The target is a tetrapyrrole biosynthesis uroporphyrinogen III synthase domain-containing protein from Taylorella asinigenitalis, or possibly one domain of it: MPALKIMPLIPPQDILSLDLISSLQYIFFVSKNAVAIFFKNFEKYAKALPTQIKFLCVGPGTASEIRKYSAADAEIIFPENDVHDSYSLYLKIHKLVRPNSKILIVKGEGGREFFKTAMSKDGHEIYELEIYKRLSKDYSGQEMLIFSNLDSQDDLAILFTSPDGIRGLMPQLEKYCEPELLKRTLYLILHENHRDLLPNKKCEIVSLEANIIHAKLASIFEPMKYNIKH

The starting binder is a nanobody (VHH) of 121 residues: QVQLQESGGGLVQPGGSLRLSCAASGFGSDDYYDYWVRQAPEKGLEWVSTIEGDGGTTYYADSVKGRFTVSRDNAKNTLYLQMNSLKPEDAAQYYCVKLVHLIFSTRLYYRGQGTQVTVSS

Backbone model:
């Protein structure tokens, strides 16, 4: 079973002040591991959280993990359908978060994070607590090797949430994947102006609101089976 | 190399049961979501069920709630769909779908070849 190995970092004493922790409006747990390690290994921070703190996460499994440690009536906010990532969380909450909120992101070591950048641009104070590391490598190159051996009869749909994804990943896909697979692939993009980055590809514009993404997941493979127009 | 292999389909009478399996290899499974979808003849794909990759929270379409159970064995990297009280309306090609997260918040949805469920009326 090829899975990432998770190793907790040594609990850092006094990385964030307890006064800062007690002033937070939101805490975002990026994974179940982030929840479990925070509440088990960072107990003084967990005890310092305001009673009305709002919990953010990307999906219902992380929400269930939060519920194990939080008050029964704690508010837990996550995208409810289809796509469970930080962009979907941002779309759900960015108009609802009070101005100038203090938000703690509890995460694994490393990585650039869309959510931090977007919420900082919105004027919020974003703090990060890195509390574990992954023992396997970042898959940017290795993820492309996944595509070099796909069965040509398997269907693929790709959602690009940014033009950086298209520019960074399409050359690798063209290099390592069978041309017929890429011809059958459905490309989903968020904005019409990204279409020019995918010349001669079948693209559909989608919104990352939960209901729209759910409907698109249900239709993703239908055109490939019947060779439908567009 | 990645693979999804569905199995366990077949012919069953109304009210019967089947258990579908989807063996995955080459995927990382932490924090990923797995899906069951189905397609009846001359119909579009229909979402059936969702589970987190490590056996977390489950979700079901209204048409299958109380009759179907999705589960995952993380040691075997295998997704299951237990289907009870089967109806003729459940007859379809069933597919598992795995969401793979790539860099730049790109999402890749990989579908297997499917397994056929036939319910004789």

In the starting model, binder residues 107 to 111, running from CDR3 into the framework, pair through backbone hydrogen bonds with the target strand Asp155 to Phe160. Their side chains and those of nearby CDR3 residues meet a largely hydrophobic target surface that includes Phe147, Leu156 and Leu169. The binder's Tyr35, Leu45 and Trp47 rest against the target helix bearing His214, Leu217 and Phe221.

Numbering is sequential along each chain and follows no antibody scheme. All structures and effects on binding are computed estimates, not measurements.

## Trial 1: Ser29Glu

The Ser29Glu swap is predicted to leave affinity for the target about the same. Ser29, in CDR1, has no stable target contact, and glutamate only grazes the target's Leu4. The pose shifts and binder His101 meets target Ser136, without evident benefit. The starting design remains the running best.

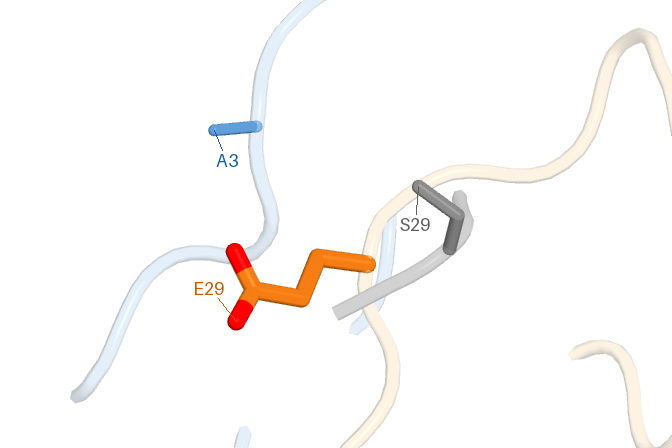
Ser29Glu with target Ala3, showing the old side chain in gray, the new one in orange and the target residue in blue. Each close-up shows one of several predicted models, with close polar atoms joined by dashes; the text goes by what most predictions agree on, which may be fewer bonds.

## Trial 2: Thr106Lys

Against the running best, the Thr106Lys variant is predicted to bind far more weakly. Thr106, in CDR3, sits against the target's Phe160 and Leu169, whereas the variant cannot be placed reliably on the target. A long, charged side chain probably fits poorly in this confined, nonpolar space. Threonine stays.

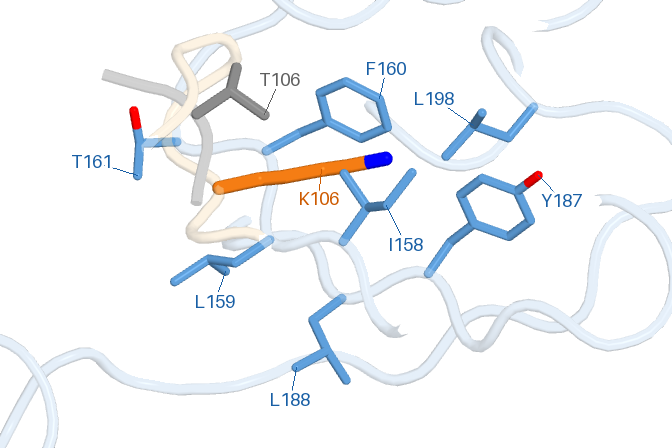
Thr106Lys with target residues including Ile158, Leu159 and Phe160.

## Trial 3: Ser105Leu

Ser105Leu leaves the binder's modelled hold on the target much looser than that of the running best. Ser105, in CDR3, has a backbone hydrogen bond to the target's Thr161, just past the end of the strand. With leucine, no dependable pose emerges, suggesting that the loop cannot accommodate the bulk. The swap is dropped.

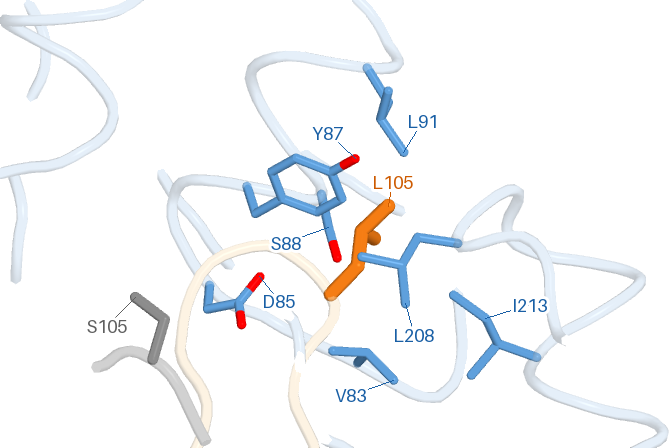
Ser105Leu with target residues including Asp85, Tyr87 and Leu208.

## Trial 4: Arg107Asn

The Arg107Asn variant's computed binding falls far short of the running best. In CDR3, Arg107 pairs its backbone with target Leu159, lies against that residue and forms a salt bridge with target Asp85. Asparagine has neither the reach nor the charge of arginine, but the variant's pose is too uncertain to show which matters. Arginine is retained.

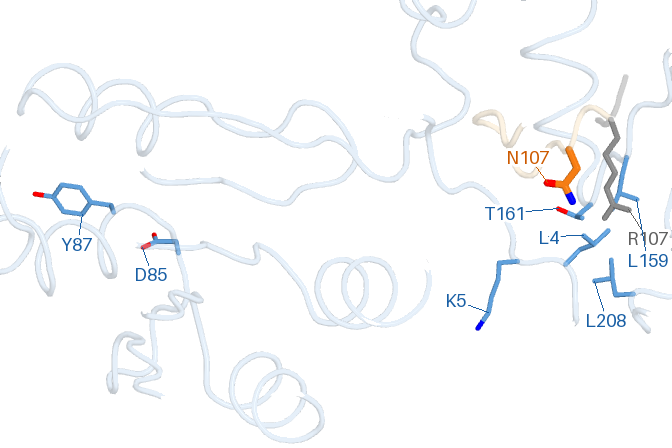
Arg107Asn with target residues including Asp85, Leu159 and Thr161.

## Trial 5: Ser105Gly

With Ser105Gly, the binder is expected to hold the target more firmly. The backbone hydrogen bond to target Thr161 survives removal of the side chain. As the pose shifts, binder Val2 gains contact with target Asn149 and binder Ile103 with target Glu143, while binder Leu108 leaves target Phe147.

Together with the leucine result, this suggests that position 105 benefits from minimal bulk or from glycine's wider range of backbone angles. The variant becomes the running best.

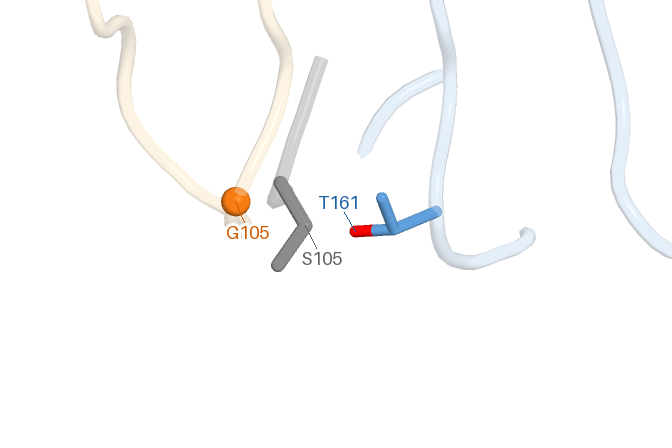
Ser105Gly with target Thr161.

## Trial 6: His101Gln

The His101Gln swap lowers predicted affinity for the target. His101, in CDR3, only brushes the target's Gln142, and glutamine finds no lasting partner. In the shifted pose, binder Leu108 regains target Phe147, but binder Ile103 loses both its packing and its backbone hydrogen bond with target Glu143. Histidine may therefore help indirectly by positioning the loop, and it is kept.

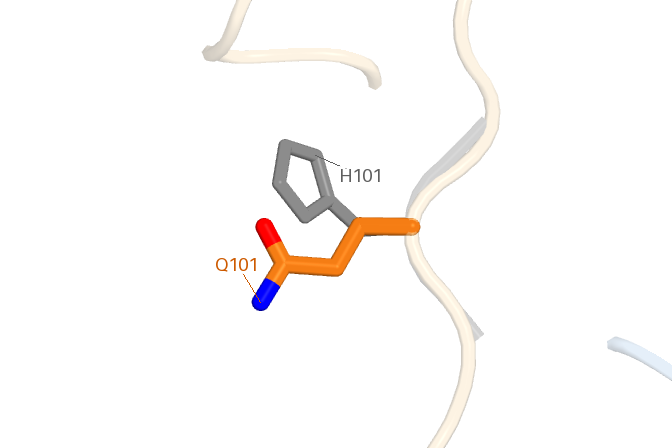
His101Gln, with no target residue near enough to be drawn.

## Trial 7: Tyr109Met

Compared with the running best, the Tyr109Met variant is modelled as a far weaker binder. Tyr109, in CDR3, pairs its backbone with target Ala157 and packs against both Ala157 and Leu217, linking the target's strand and helix. The methionine variant has no trustworthy pose. Although hydrophobic, its flexible chain probably cannot replace a broad, rigid ring here. Tyrosine stays.

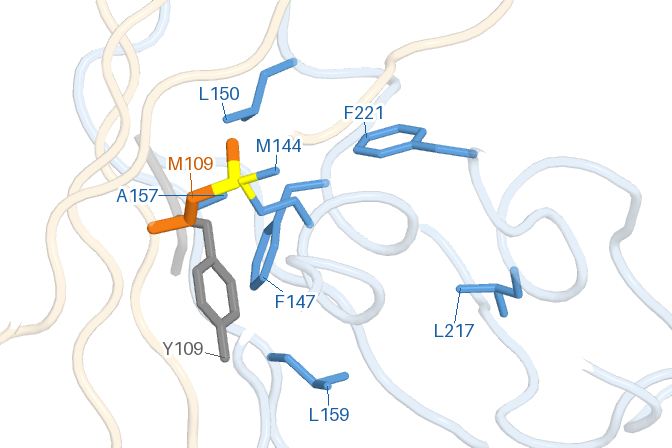
Tyr109Met with target residues including Ala157, Leu217 and Phe221.

## Trial 8: Asp54Trp

Asp54Trp leaves the predicted hold on the target about as it is in the running best. Neither aspartate nor tryptophan at this CDR2 position touches the target consistently, although the pose shifts. The large ring apparently finds no surface to settle on, and the swap is not carried forward.

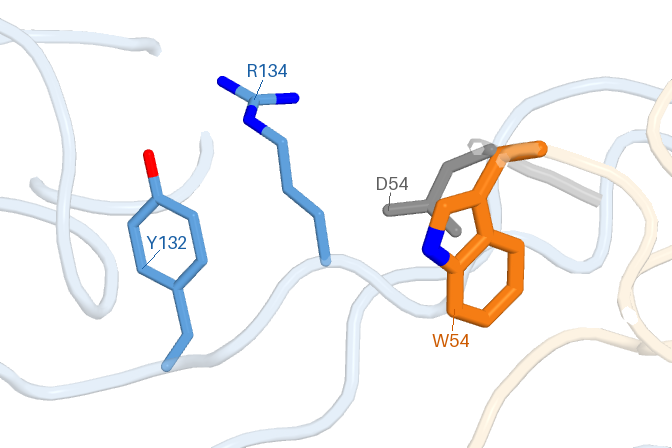
Asp54Trp with target Tyr132 and Arg134.

## Trial 9: Thr106Phe

In computed binding, the Thr106Phe variant underperforms the running best by a wide margin. Phenylalanine might seem suited to target Phe160 and Leu169, which this CDR3 threonine touches in the starting model, yet no reliable complex is obtained. Since lysine also fares badly, the likely constraint is size or the loss of threonine's branched shape and hydroxyl. Thr106 is retained.

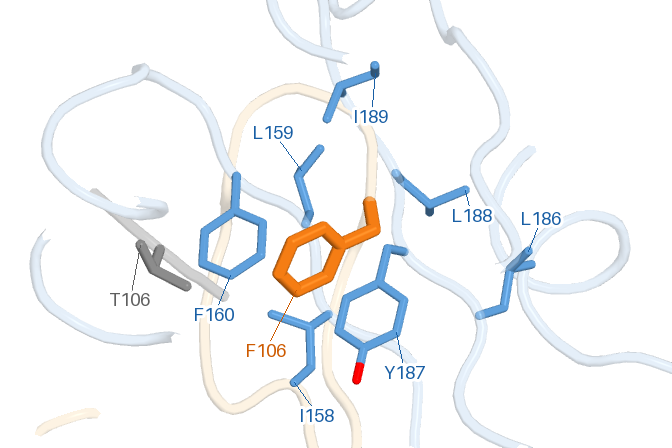
Thr106Phe with target residues including Ile158, Phe160 and Leu188.

## Trial 10: Asp54Ser

With Asp54Ser, the binder is predicted to grip the target more firmly. Serine, like aspartate, makes no stable target contact from this CDR2 position. The pose shifts, however, bringing binder Thr50 against target His214 and binder Phe104 against target Gly168 and Leu169. The benefit seems indirect, and the contacts do not reveal how the swap produces it. Asp54Ser joins Ser105Gly in the running best.

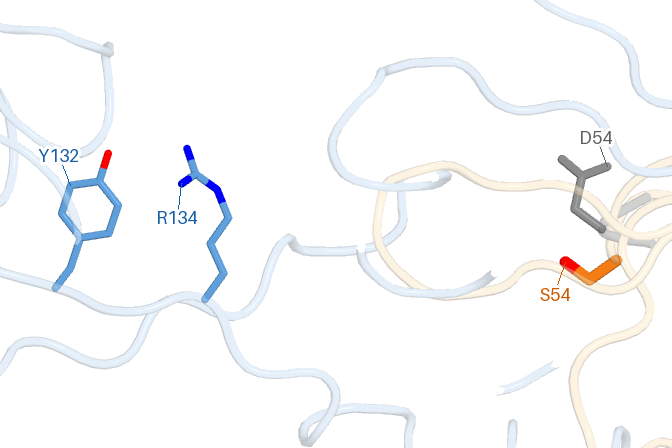
Asp54Ser with target Tyr132 and Arg134.

## Trial 11: Arg107Ser

The Arg107Ser swap compromises modelled affinity for the target. In the running best, this CDR3 arginine no longer shows the salt bridge to target Asp85, but still pairs with and rests on target Leu159. Serine keeps the backbone hydrogen bond and loses the packing. Both serine and asparagine may simply be too short to cover Leu159 as arginine's aliphatic stem does. Arginine stays.

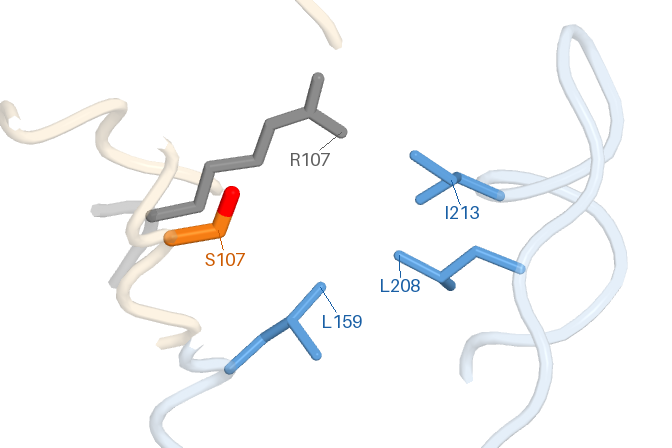
Arg107Ser with target Leu159, Leu208 and Ile213.

## Trial 12: Ile103Ser

Relative to the running best, the Ile103Ser variant is expected to bind more tightly. Ile103, in CDR3, contacts the target's Tyr139, Glu143 and Leu169, with a backbone hydrogen bond to Glu143. Serine keeps that bond and the Tyr139 contact, trading the remaining packing for a further hydrogen bond to Glu143. A hydroxyl plausibly suits this carboxylate better than a hydrocarbon does.

The pose also shifts: binder Leu102 moves from target Leu169 to Tyr139, binder Phe104 gains target Lys137 and Asp138, and binder Gln1 and Val2 release target Asn149. The swap is added to the running best.

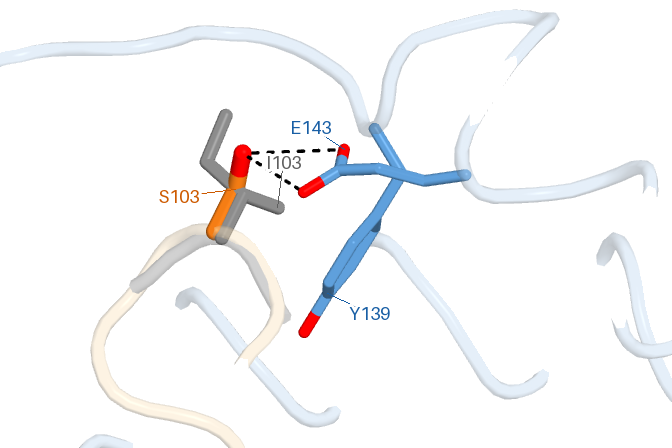
Ile103Ser with target Tyr139 and Glu143.

## Trial 13: Val100Tyr

Val100Tyr loosens the binder's computed hold relative to the running best. Val100, in CDR3, scarcely reaches the target's Ile146, whereas tyrosine packs against it. The contacts do not explain the decline, which shows that an added contact need not improve a design. Valine is kept.

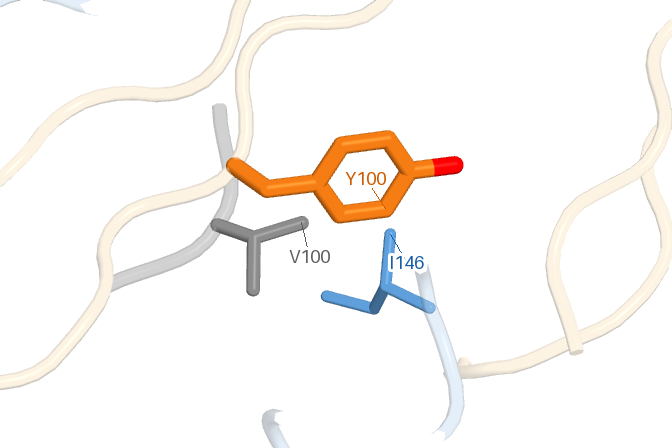
Val100Tyr with target Ile146.

## Trial 14: Ser54Phe

The Ser54Phe variant's predicted binding trails the running best. Neither residue engages the target steadily from CDR2, but the pose shifts, separating binder Tyr59 from target His214 and binder Tyr109 from target Ile220. Serine does better than aspartate or phenylalanine, and tryptophan only matches aspartate, so this position may prefer a residue that is both small and uncharged. Ser54 stays.

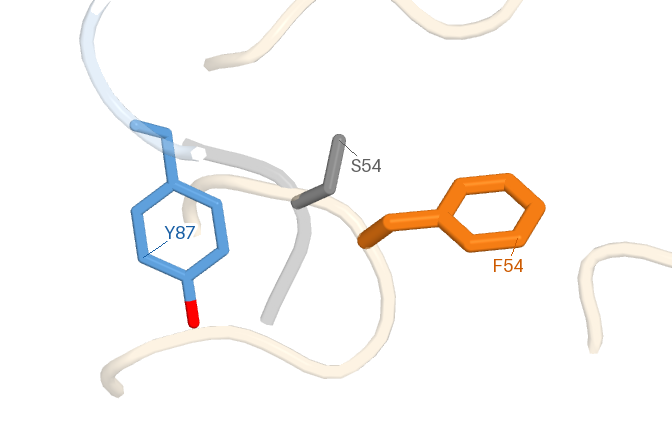
Ser54Phe with target Tyr87.

## Trial 15: Tyr110His

With Tyr110His, the binder is expected to hold the target less firmly. Tyr110, at the end of CDR3, hydrogen-bonds to target Asp154 and lies against target Leu150, Asp154 and Leu156. Histidine preserves all of this except the Leu150 contact. Its smaller, more polar ring probably covers the leucine patch less well, and tyrosine is retained.

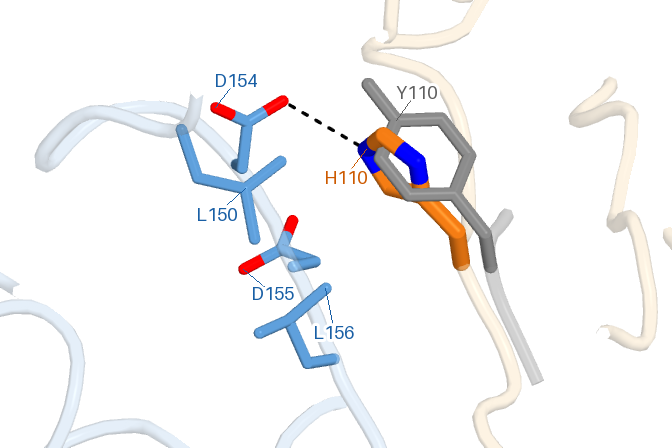
Tyr110His with target Leu150, Asp154, Asp155 and Leu156.

## Final design and target preferences

The best design overall carries Asp54Ser + Ile103Ser + Ser105Gly and is predicted to bind far better than the start, with a confidently modelled interface: QVQLQESGGGLVQPGGSLRLSCAASGFGSDDYYDYWVRQAPEKGLEWVSTIEGSGGTTYYADSVKGRFTVSRDNAKNTLYLQMNSLKPEDAAQYYCVKLVHLSFGTRLYYRGQGTQVTVSS

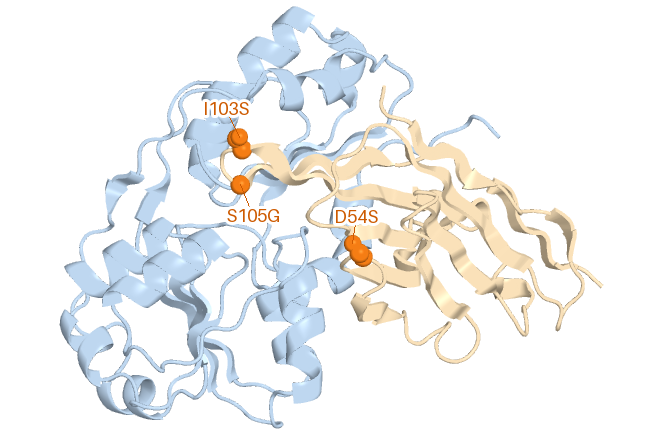
The final complex, with the target in pale blue, the binder in pale orange and the side chains that differ from the start as orange spheres.

The predictions favor a binder whose Arg107, Tyr109 and Arg111 pair their backbones with the target's Leu159, Ala157 and Asp155, respectively. Side chains matter along this stretch too: a long one at 107 to cover Leu159, an aromatic ring at 109 between the target's strand and helix, and tyrosine at 110 to reach target Leu150 while bonding to Asp154.

Earlier in CDR3, the predictions favor small residues: serine at 103 to bond with target Glu143, glycine at 105, and threonine at 106, which in the final model touches target Phe160 and hydrogen-bonds to Tyr139. Val100, His101 and Ser54 are also preferred, despite little direct contact.

Other contacts in the final model are untested by swaps. Binder Leu102 and Leu108 meet target Phe147, Phe104 spreads over the target loop Ser136 to Tyr139, and Arg111 forms a salt bridge with target Asp155. Binder Tyr35, Val37, Leu45, Trp47, Thr50, Tyr59 and Val97 cover the target helix at His214, Leu217 and Phe221.

The predictions argue most strongly against bulk at binder positions 105 and 106, asparagine at 107 and methionine at 109. They also disfavor serine at 107, histidine at 110, glutamine at 101, tyrosine at 100 and a large aromatic in place of Ser54.